# Nanobody substitutions against a DUF2917 domain-containing protein

The binder covers a surface made mostly of strands on a DUF2917 domain-containing protein from unclassified Caldilineaceae. Exposed hydrophobic side chains lie there alongside arginines and glutamines.

Target sequence: MGQEVAIDEKVRVAVRALPAGKIAPRSFVWQGSTHFVIALGRQWVEEVDGVGWRCFLVQTQGQNSFELRWEPVEDEWVLHRGWLVNLV

Starting nanobody: EVQLLESGGGEVQPGGSLRLSCAASGFTNDDYDMHWYRQAPGKQREWVSTIFDDGEILYAESVKGRFTISRDNAKNTLYLQMSSLRAEDTAVYYCARFDFDDDDEMVWGQGTLVTVKP

In silico complex, binder last:
Amino acid sequence: MGQEVAIDEKVRVAVRALPAGKIAPRSFVWQGSTHFVIALGRQWVEEVDGVGWRCFLVQTQGQNSFELRWEPVEDEWVLHRGWLVNLV
Amino acid sequence: EVQLLESGGGEVQPGGSLRLSCAASGFTNDDYDMHWYRQAPGKQREWVSTIFDDGEILYAESVKGRFTISRDNAKNTLYLQMSSLRAEDTAVYYCARFDFDDDDEMVWGQGTLVTVKP
Repeated sequence: MGQEVAIDEKVRVAVRALPAGKIAPRSFVWQGSTHFVIALGRQWVEEVDGVGWRCFLVQTQGQNSFELRWEPVEDEWVLHRGWLVNLV
Repeated sequence: EVQLLESGGGEVQPGGSLRLSCAASGFTNDDYDMHWYRQAPGKQREWVSTIFDDGEILYAESVKGRFTISRDNAKNTLYLQMSSLRAEDTAVYYCARFDFDDDDEMVWGQGTLVTVKP
């Protein structure tokens, strides 16, 4: 769909609280802009150096997609990569 | 149980206007983010606009300034007011709901065809 870009940056994520204590990302700030989540795709768990991360594929405005990773113990979010339509 | 039904499509001349409606049943539309998408013949479905559950609104750049999303919560109905229509706006228009509690897929309507004559 869009062009894949590696990012690997810590980001501030506003979350949507869901029933049963679940959460989903609502928005995040990257490169001075707020990116709003309009849909979720796949979710999975990834272990990196013995640390479990909750991974979210998200669609944002402008038909861009991103992969966000959440470490629940430290409550840290990393923007791992994106698929950007308007990059070309 | 959850259903979306679009209406209001038709033929229009360039520069014309149409208002699309999406009647929601089985849920309260203002508890959810609601979306319009469109699919032109031979193309992938593309995002058009979103109204979030807090009332914030976003538009695709290709329609900004020409289309207005809104809803009437008393009628449980989502709207897309389209103006300054162009040939490239010809598509089947779909309303959609995404439930963040169910991460599998969007709920889609059946679509309504908008044709902008050359």

Numbering is sequential along each chain, not by an antibody scheme. At the start, binder D33, D53 and D54 form salt bridges in the region of target R16 and R26. Binder H35, W47 and T50 meet target I38, while binder F52, E56 and L58 gather around target F36. In CDR3, F98 and F100 both reach target L40.

All structures and changes in binding described here are computed, with none measured in a laboratory. Each step is compared with the current lead, initially the starting nanobody.

1. What does D103P in CDR3 do? The ranking stays about level, and the current lead is kept. The aspartate's hydrogen bond to target Q43 gives way to a proline contact with target L40, perhaps an even trade.

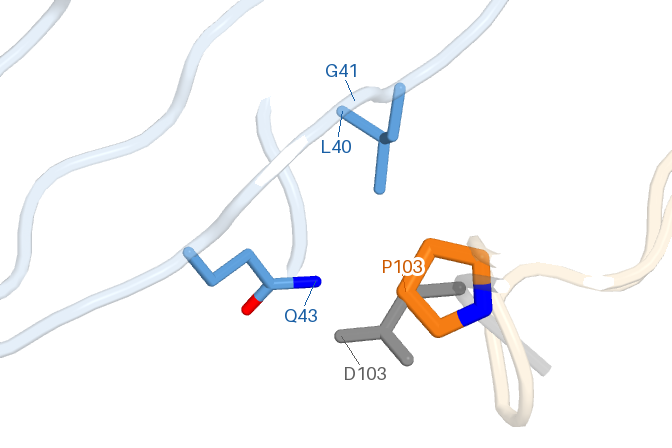
D103P is shown with the old side chain in gray, the new one in orange, and target L40, G41 and Q43 in blue. Each close-up shows one of several predicted models, with close polar atoms joined by dashes; only those that persist from model to model count as bonds in the text.

2. How do D33T, H35N, D54L and F100H fare together? They rank far lower, and the binder cannot be placed reliably. Spanning all three CDRs, they remove charged partners for target R16 and R26, the histidine bonded to target I38's backbone, and a hydrophobic ring. No single substitution can be blamed.

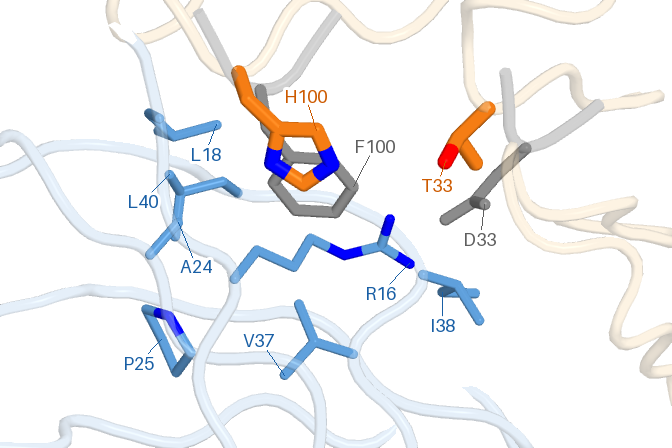
F100H and D33T appear with target R16, L18 and L40.

3. What follows from F52V in CDR2 with F98V, F100W and D101L in CDR3? The set is predicted to destabilize the complex greatly, leaving its geometry uncertain. Valines may be too short to replace the rings against target F36, A39 and L40, though the other substitutions could also matter.

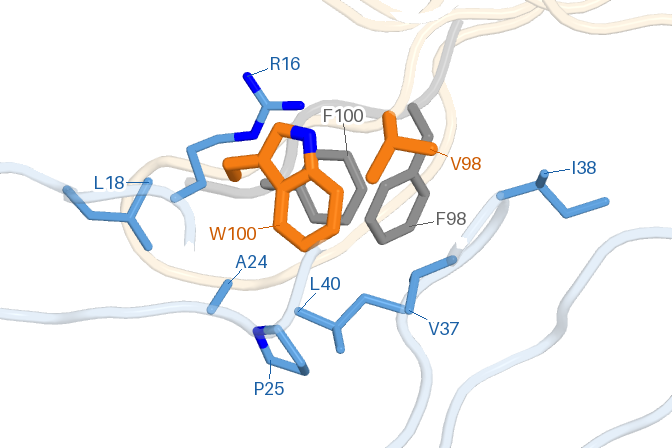
F100W and F98V are drawn beside target R16, I38 and L40.

4. How does T50F in CDR2 compare? It ranks far lower. The threonine rests against target I38, whereas the variant has no dependable binding position. A phenyl ring probably needs more room than this spot offers.

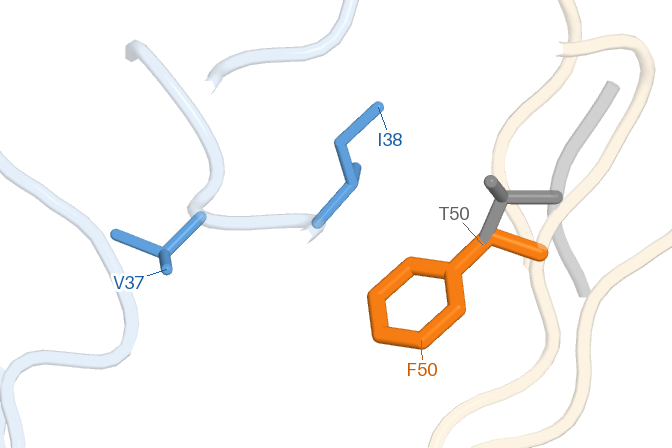
T50F is shown near target V37 and I38.

5. What is the effect of F52L in CDR2? It is expected to enhance affinity and becomes the current lead. Both side chains contact target F36. The smaller leucine may fit more easily here, but the contacts alone do not explain the gain.

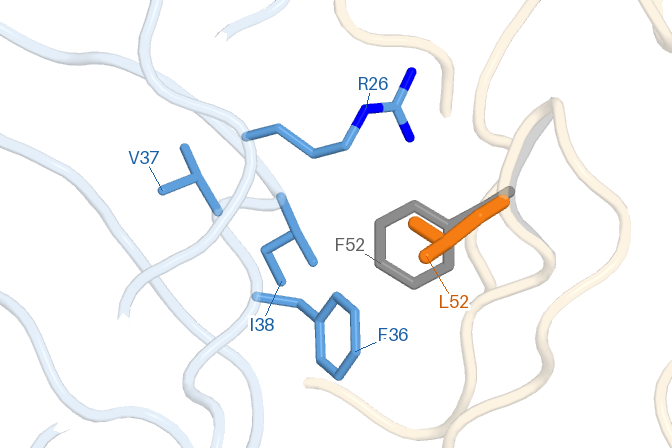
F52L appears beside target R26, F36 and I38.

6. How does F100W in CDR3 fare alone? It is computed to be unfavorable. The phenylalanine touches target R16, L18 and the stretch from V37 to L40, while tryptophan keeps only R16 and L18. Binder framework residue W47 also loses a backbone hydrogen bond with target Q63, suggesting that the larger ring shifts the binder.

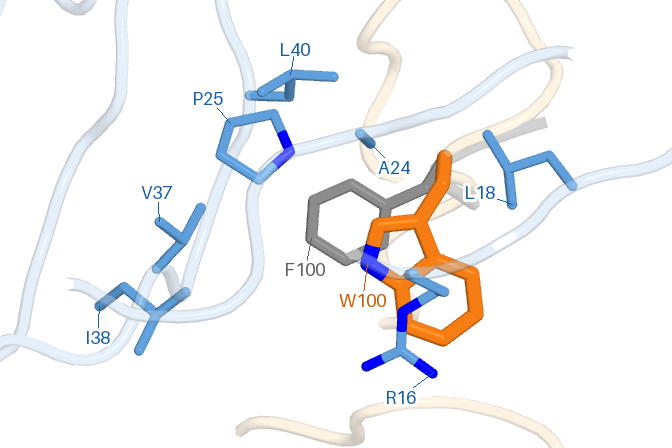
F100W is drawn with target R16, L18, V37 and L40.

7. What happens with D33W in CDR1 plus F100M, D101T and D104Y in CDR3? Expected affinity falls sharply, and no trustworthy arrangement emerges. The aspartates paired with target R16 and K22 are gone, as is the ring at binder position 100, but their effects cannot be separated.

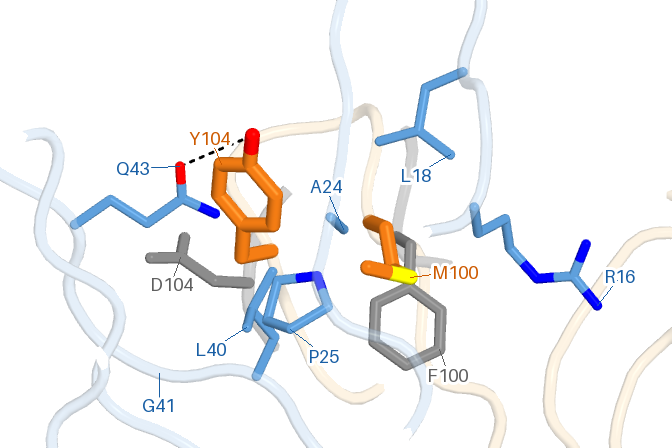
F100M and D104Y appear with target R16, L40 and G41.

8. Where does the CDR2 charge reversal E56R rank? It ranks higher and is carried forward. Like the glutamate, the arginine lies against target F36, but it also brings a positive charge near target R26. That would ordinarily repel, so the contacts leave the improvement unexplained.

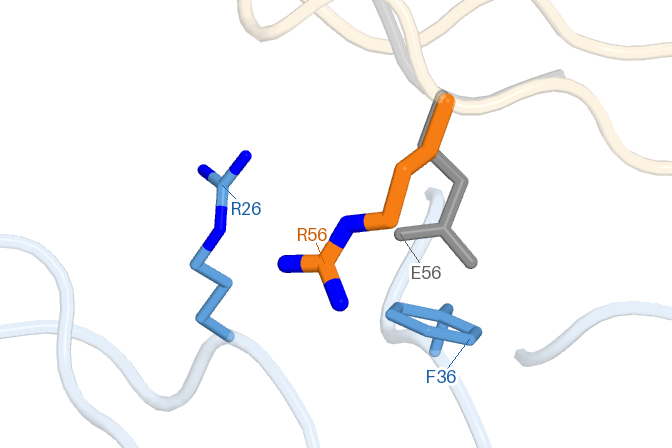
E56R is shown beside target R26 and F36.

9. What does D103P do in the current lead? Here it is predicted to destabilize the complex. The aspartate has no consistent partner, and proline again reaches target L40, but binder F100 loses touch with target I38. Stiffening CDR3 may carry a cost that depends on the surrounding sequence.

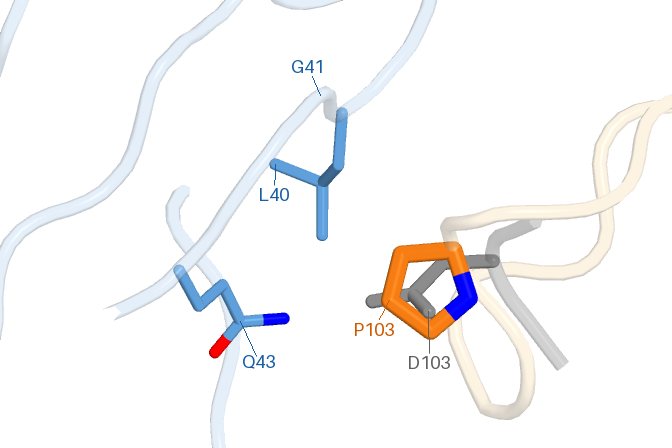
D103P is drawn near target L40, G41 and Q43.

10. How does L52F in CDR2 fare with F100Y, D101G and D102Q in CDR3? The combination is computed to be favorable and becomes the current lead. Binder F52 keeps the contact with target F36, and Y100 meets target R16, A24 and L40. Glycine gives up the aspartate's bonds to target K22 and only grazes target L18, while binder position 102 still lacks a regular partner. Elsewhere, binder H35 and D104 gain hydrogen bonds to the target's I38 backbone and Q43, respectively, and binder L58 reaches target Q61. Binder W47 leaves target G62, and binder R56 no longer sits close to target R26. Glycine may let the loop resettle, but the credit belongs to the whole set.

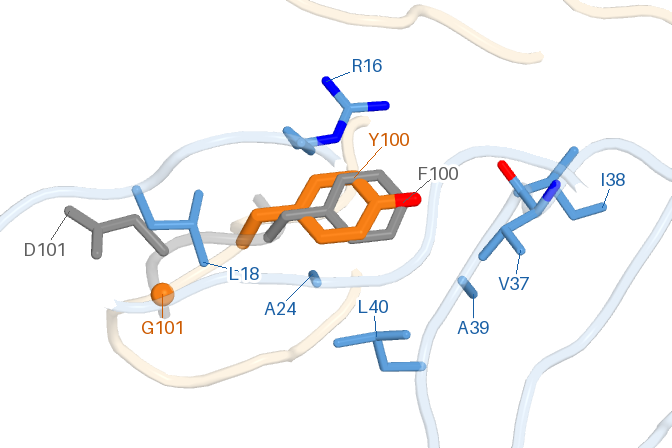
F100Y and D101G appear with target R16, L18, A24 and L40.

11. What comes of Y100M in CDR3? It ranks far lower. Methionine keeps target R16 but loses target A24 and L40, and a new salt bridge from binder D54 to target R26 does not compensate. A flat ring probably spans this patch better than a flexible chain.

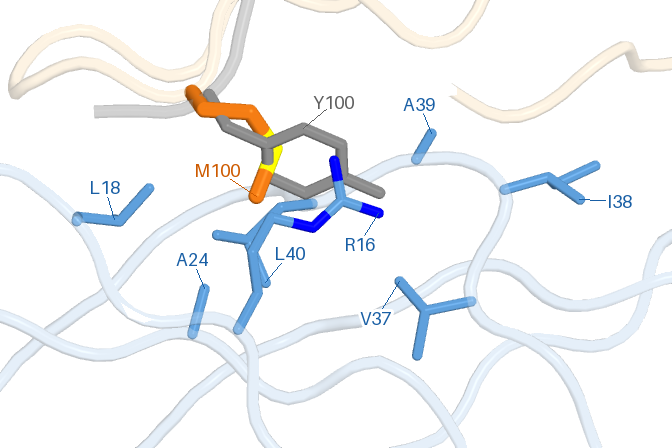
Y100M is shown with target R16, A24 and L40.

12. How does L58Y in CDR2 affect the design? It is expected to reduce affinity greatly. The leucine sits against target F36 and Q61, and with tyrosine the binder's placement becomes uncertain. The longer, rigid side chain may not fit there.

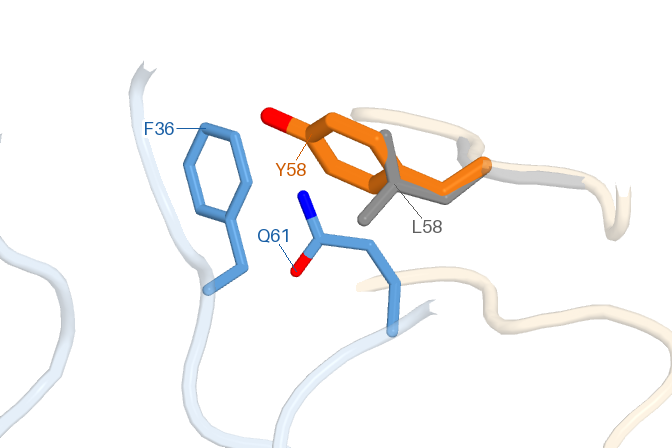
L58Y is overlaid on the earlier design's pose beside target F36 and Q61.

13. What does F98W in CDR3 bring? It is computed to be strongly unfavorable. Tryptophan adds target V37 and I38 to the existing A39 and L40 contacts, and binder D54 and Y100 gain bonds to the target arginines. However, binder H35, W47 and D104 lose their hydrogen bonds to the target. The extra bulk seems to disturb the wider interface.

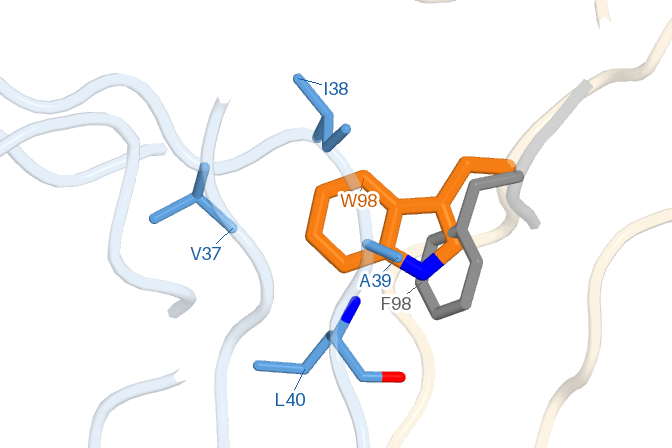
F98W appears with target V37, I38, A39 and L40.

14. Where does L58Q in CDR2 rank? It ranks far lower, with no reliable model of the complex. A polar amide is probably a poor replacement for leucine against the ring of target F36. Together with step 12, this suggests that both shape and hydrophobicity matter.

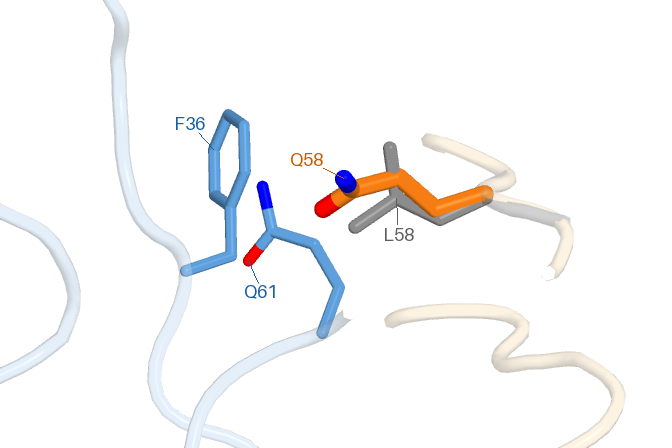
L58Q is superimposed on the earlier design's pose near target F36 and Q61.

15. What is the result of F98M in CDR3? It is expected to reduce affinity. Methionine still meets target A39 and L40, and binder D54, D104 and M106 gain contacts, but binder W47 loses its backbone hydrogen bond with target Q63. Phenylalanine's shape may hold the binder in better alignment.

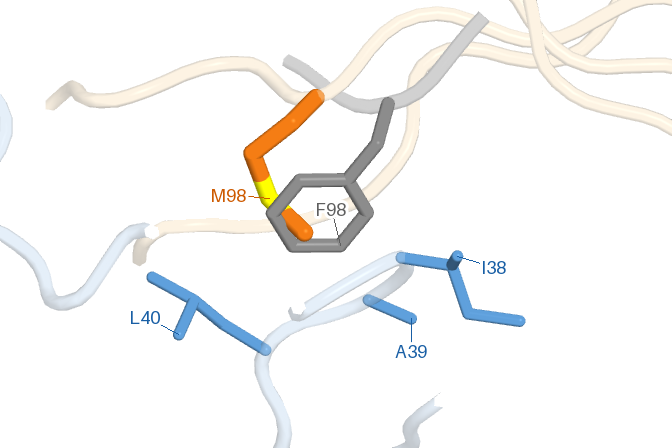
F98M is drawn beside target I38, A39 and L40.

16. How does F52L in CDR2 combine with F98Y, Y100W and D104E in CDR3? The set is predicted to destabilize the complex severely. Binder Y98 bonds to the backbone of target L40, and W100 adds target V37 and A39, yet binder H35 and W47 lose their hydrogen bonds. Crowding is plausible, as in step 13, though no substitution is isolated.

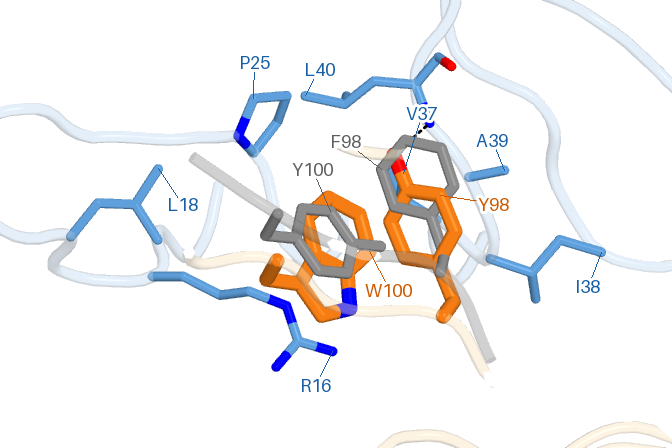
Y100W and F98Y appear with target R16, V37, A39 and L40.

17. What happens with D33N, L58F, Y100A and D104N, spread across the CDRs? The variant ranks far lower, and its binding position is unresolved. It loses the charge at binder position 33 that pairs with target R16, enlarges the side chain beside target F36 and removes the tyrosine ring. Any of the substitutions could contribute.

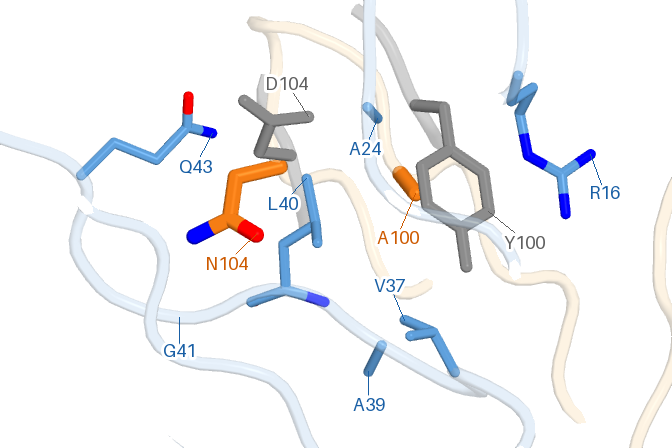
Y100A and D104N are overlaid on the earlier design's pose with target R16, L40 and Q43.

18. What does F52Y in CDR2 do? It is computed to be highly unfavorable. Phenylalanine lies against target F36, and with just an added hydroxyl the binder can no longer be placed with confidence. That group may lack room or a hydrogen-bond partner.

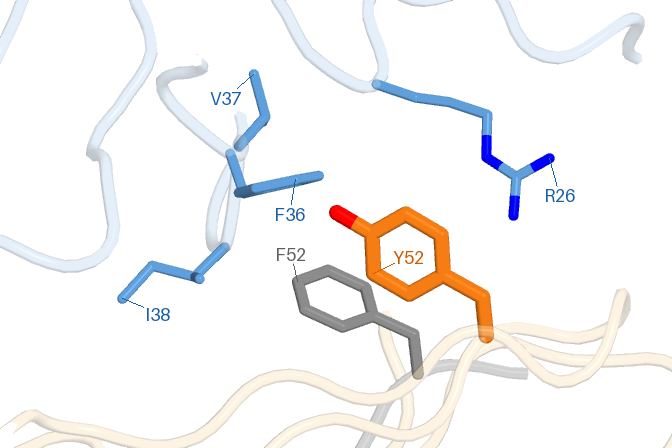
F52Y is shown near target R26, F36 and I38.

19. How does R56I in CDR2 compare? Its rank is essentially unchanged, so the current lead keeps arginine. Isoleucine preserves the contact with target F36, while binder W47, T50 and D54 gain contacts with target G62, I38 and R26, respectively. Positive charge therefore seems unnecessary, and step 8 may chiefly reflect removal of the glutamate.

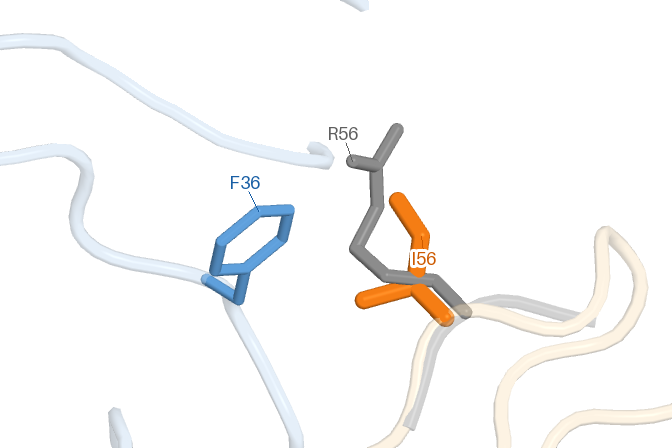
R56I is drawn beside target F36.

The best design overall comes from step 10. It carries E56R, F100Y, D101G and D102Q and ranks far higher than the start, with moderate confidence in its predicted interface.

Final sequence: EVQLLESGGGEVQPGGSLRLSCAASGFTNDDYDMHWYRQAPGKQREWVSTIFDDGRILYAESVKGRFTISRDNAKNTLYLQMSSLRAEDTAVYYCARFDYGQDDEMVWGQGTLVTVKP

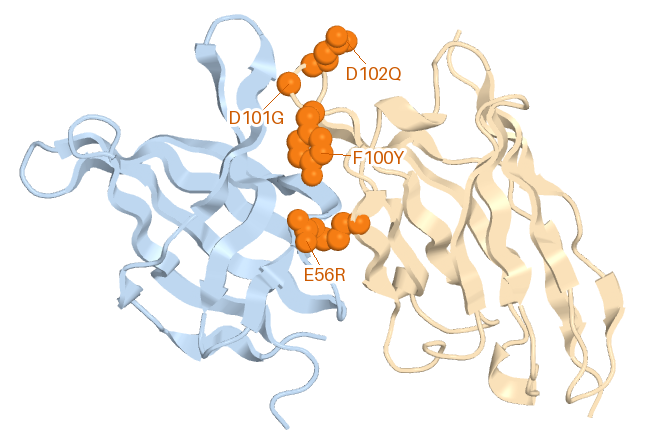
The whole final complex shows the target in pale blue, the binder in pale orange, and side chains that differ from the start as orange spheres.

Against this target, the predictions favor closely fitted hydrophobic side chains. Around target F36, they prefer leucine at binder position 58, leucine or phenylalanine at 52, and arginine or isoleucine at 56. Around target L40, they prefer phenylalanine at binder position 98 and tyrosine or phenylalanine at 100.

The favored design also pairs binder D33 and D53 with the target arginines and makes hydrogen bonds through binder H35, W47 and D104, although none of these positions is tested alone. The predictions argue against a bulky ring at binder position 50, tyrosine at 52 or 58, glutamine at 58, and tryptophan or methionine at 98 or 100. Extra local contact appears to be a poor trade when it costs hydrogen bonds elsewhere.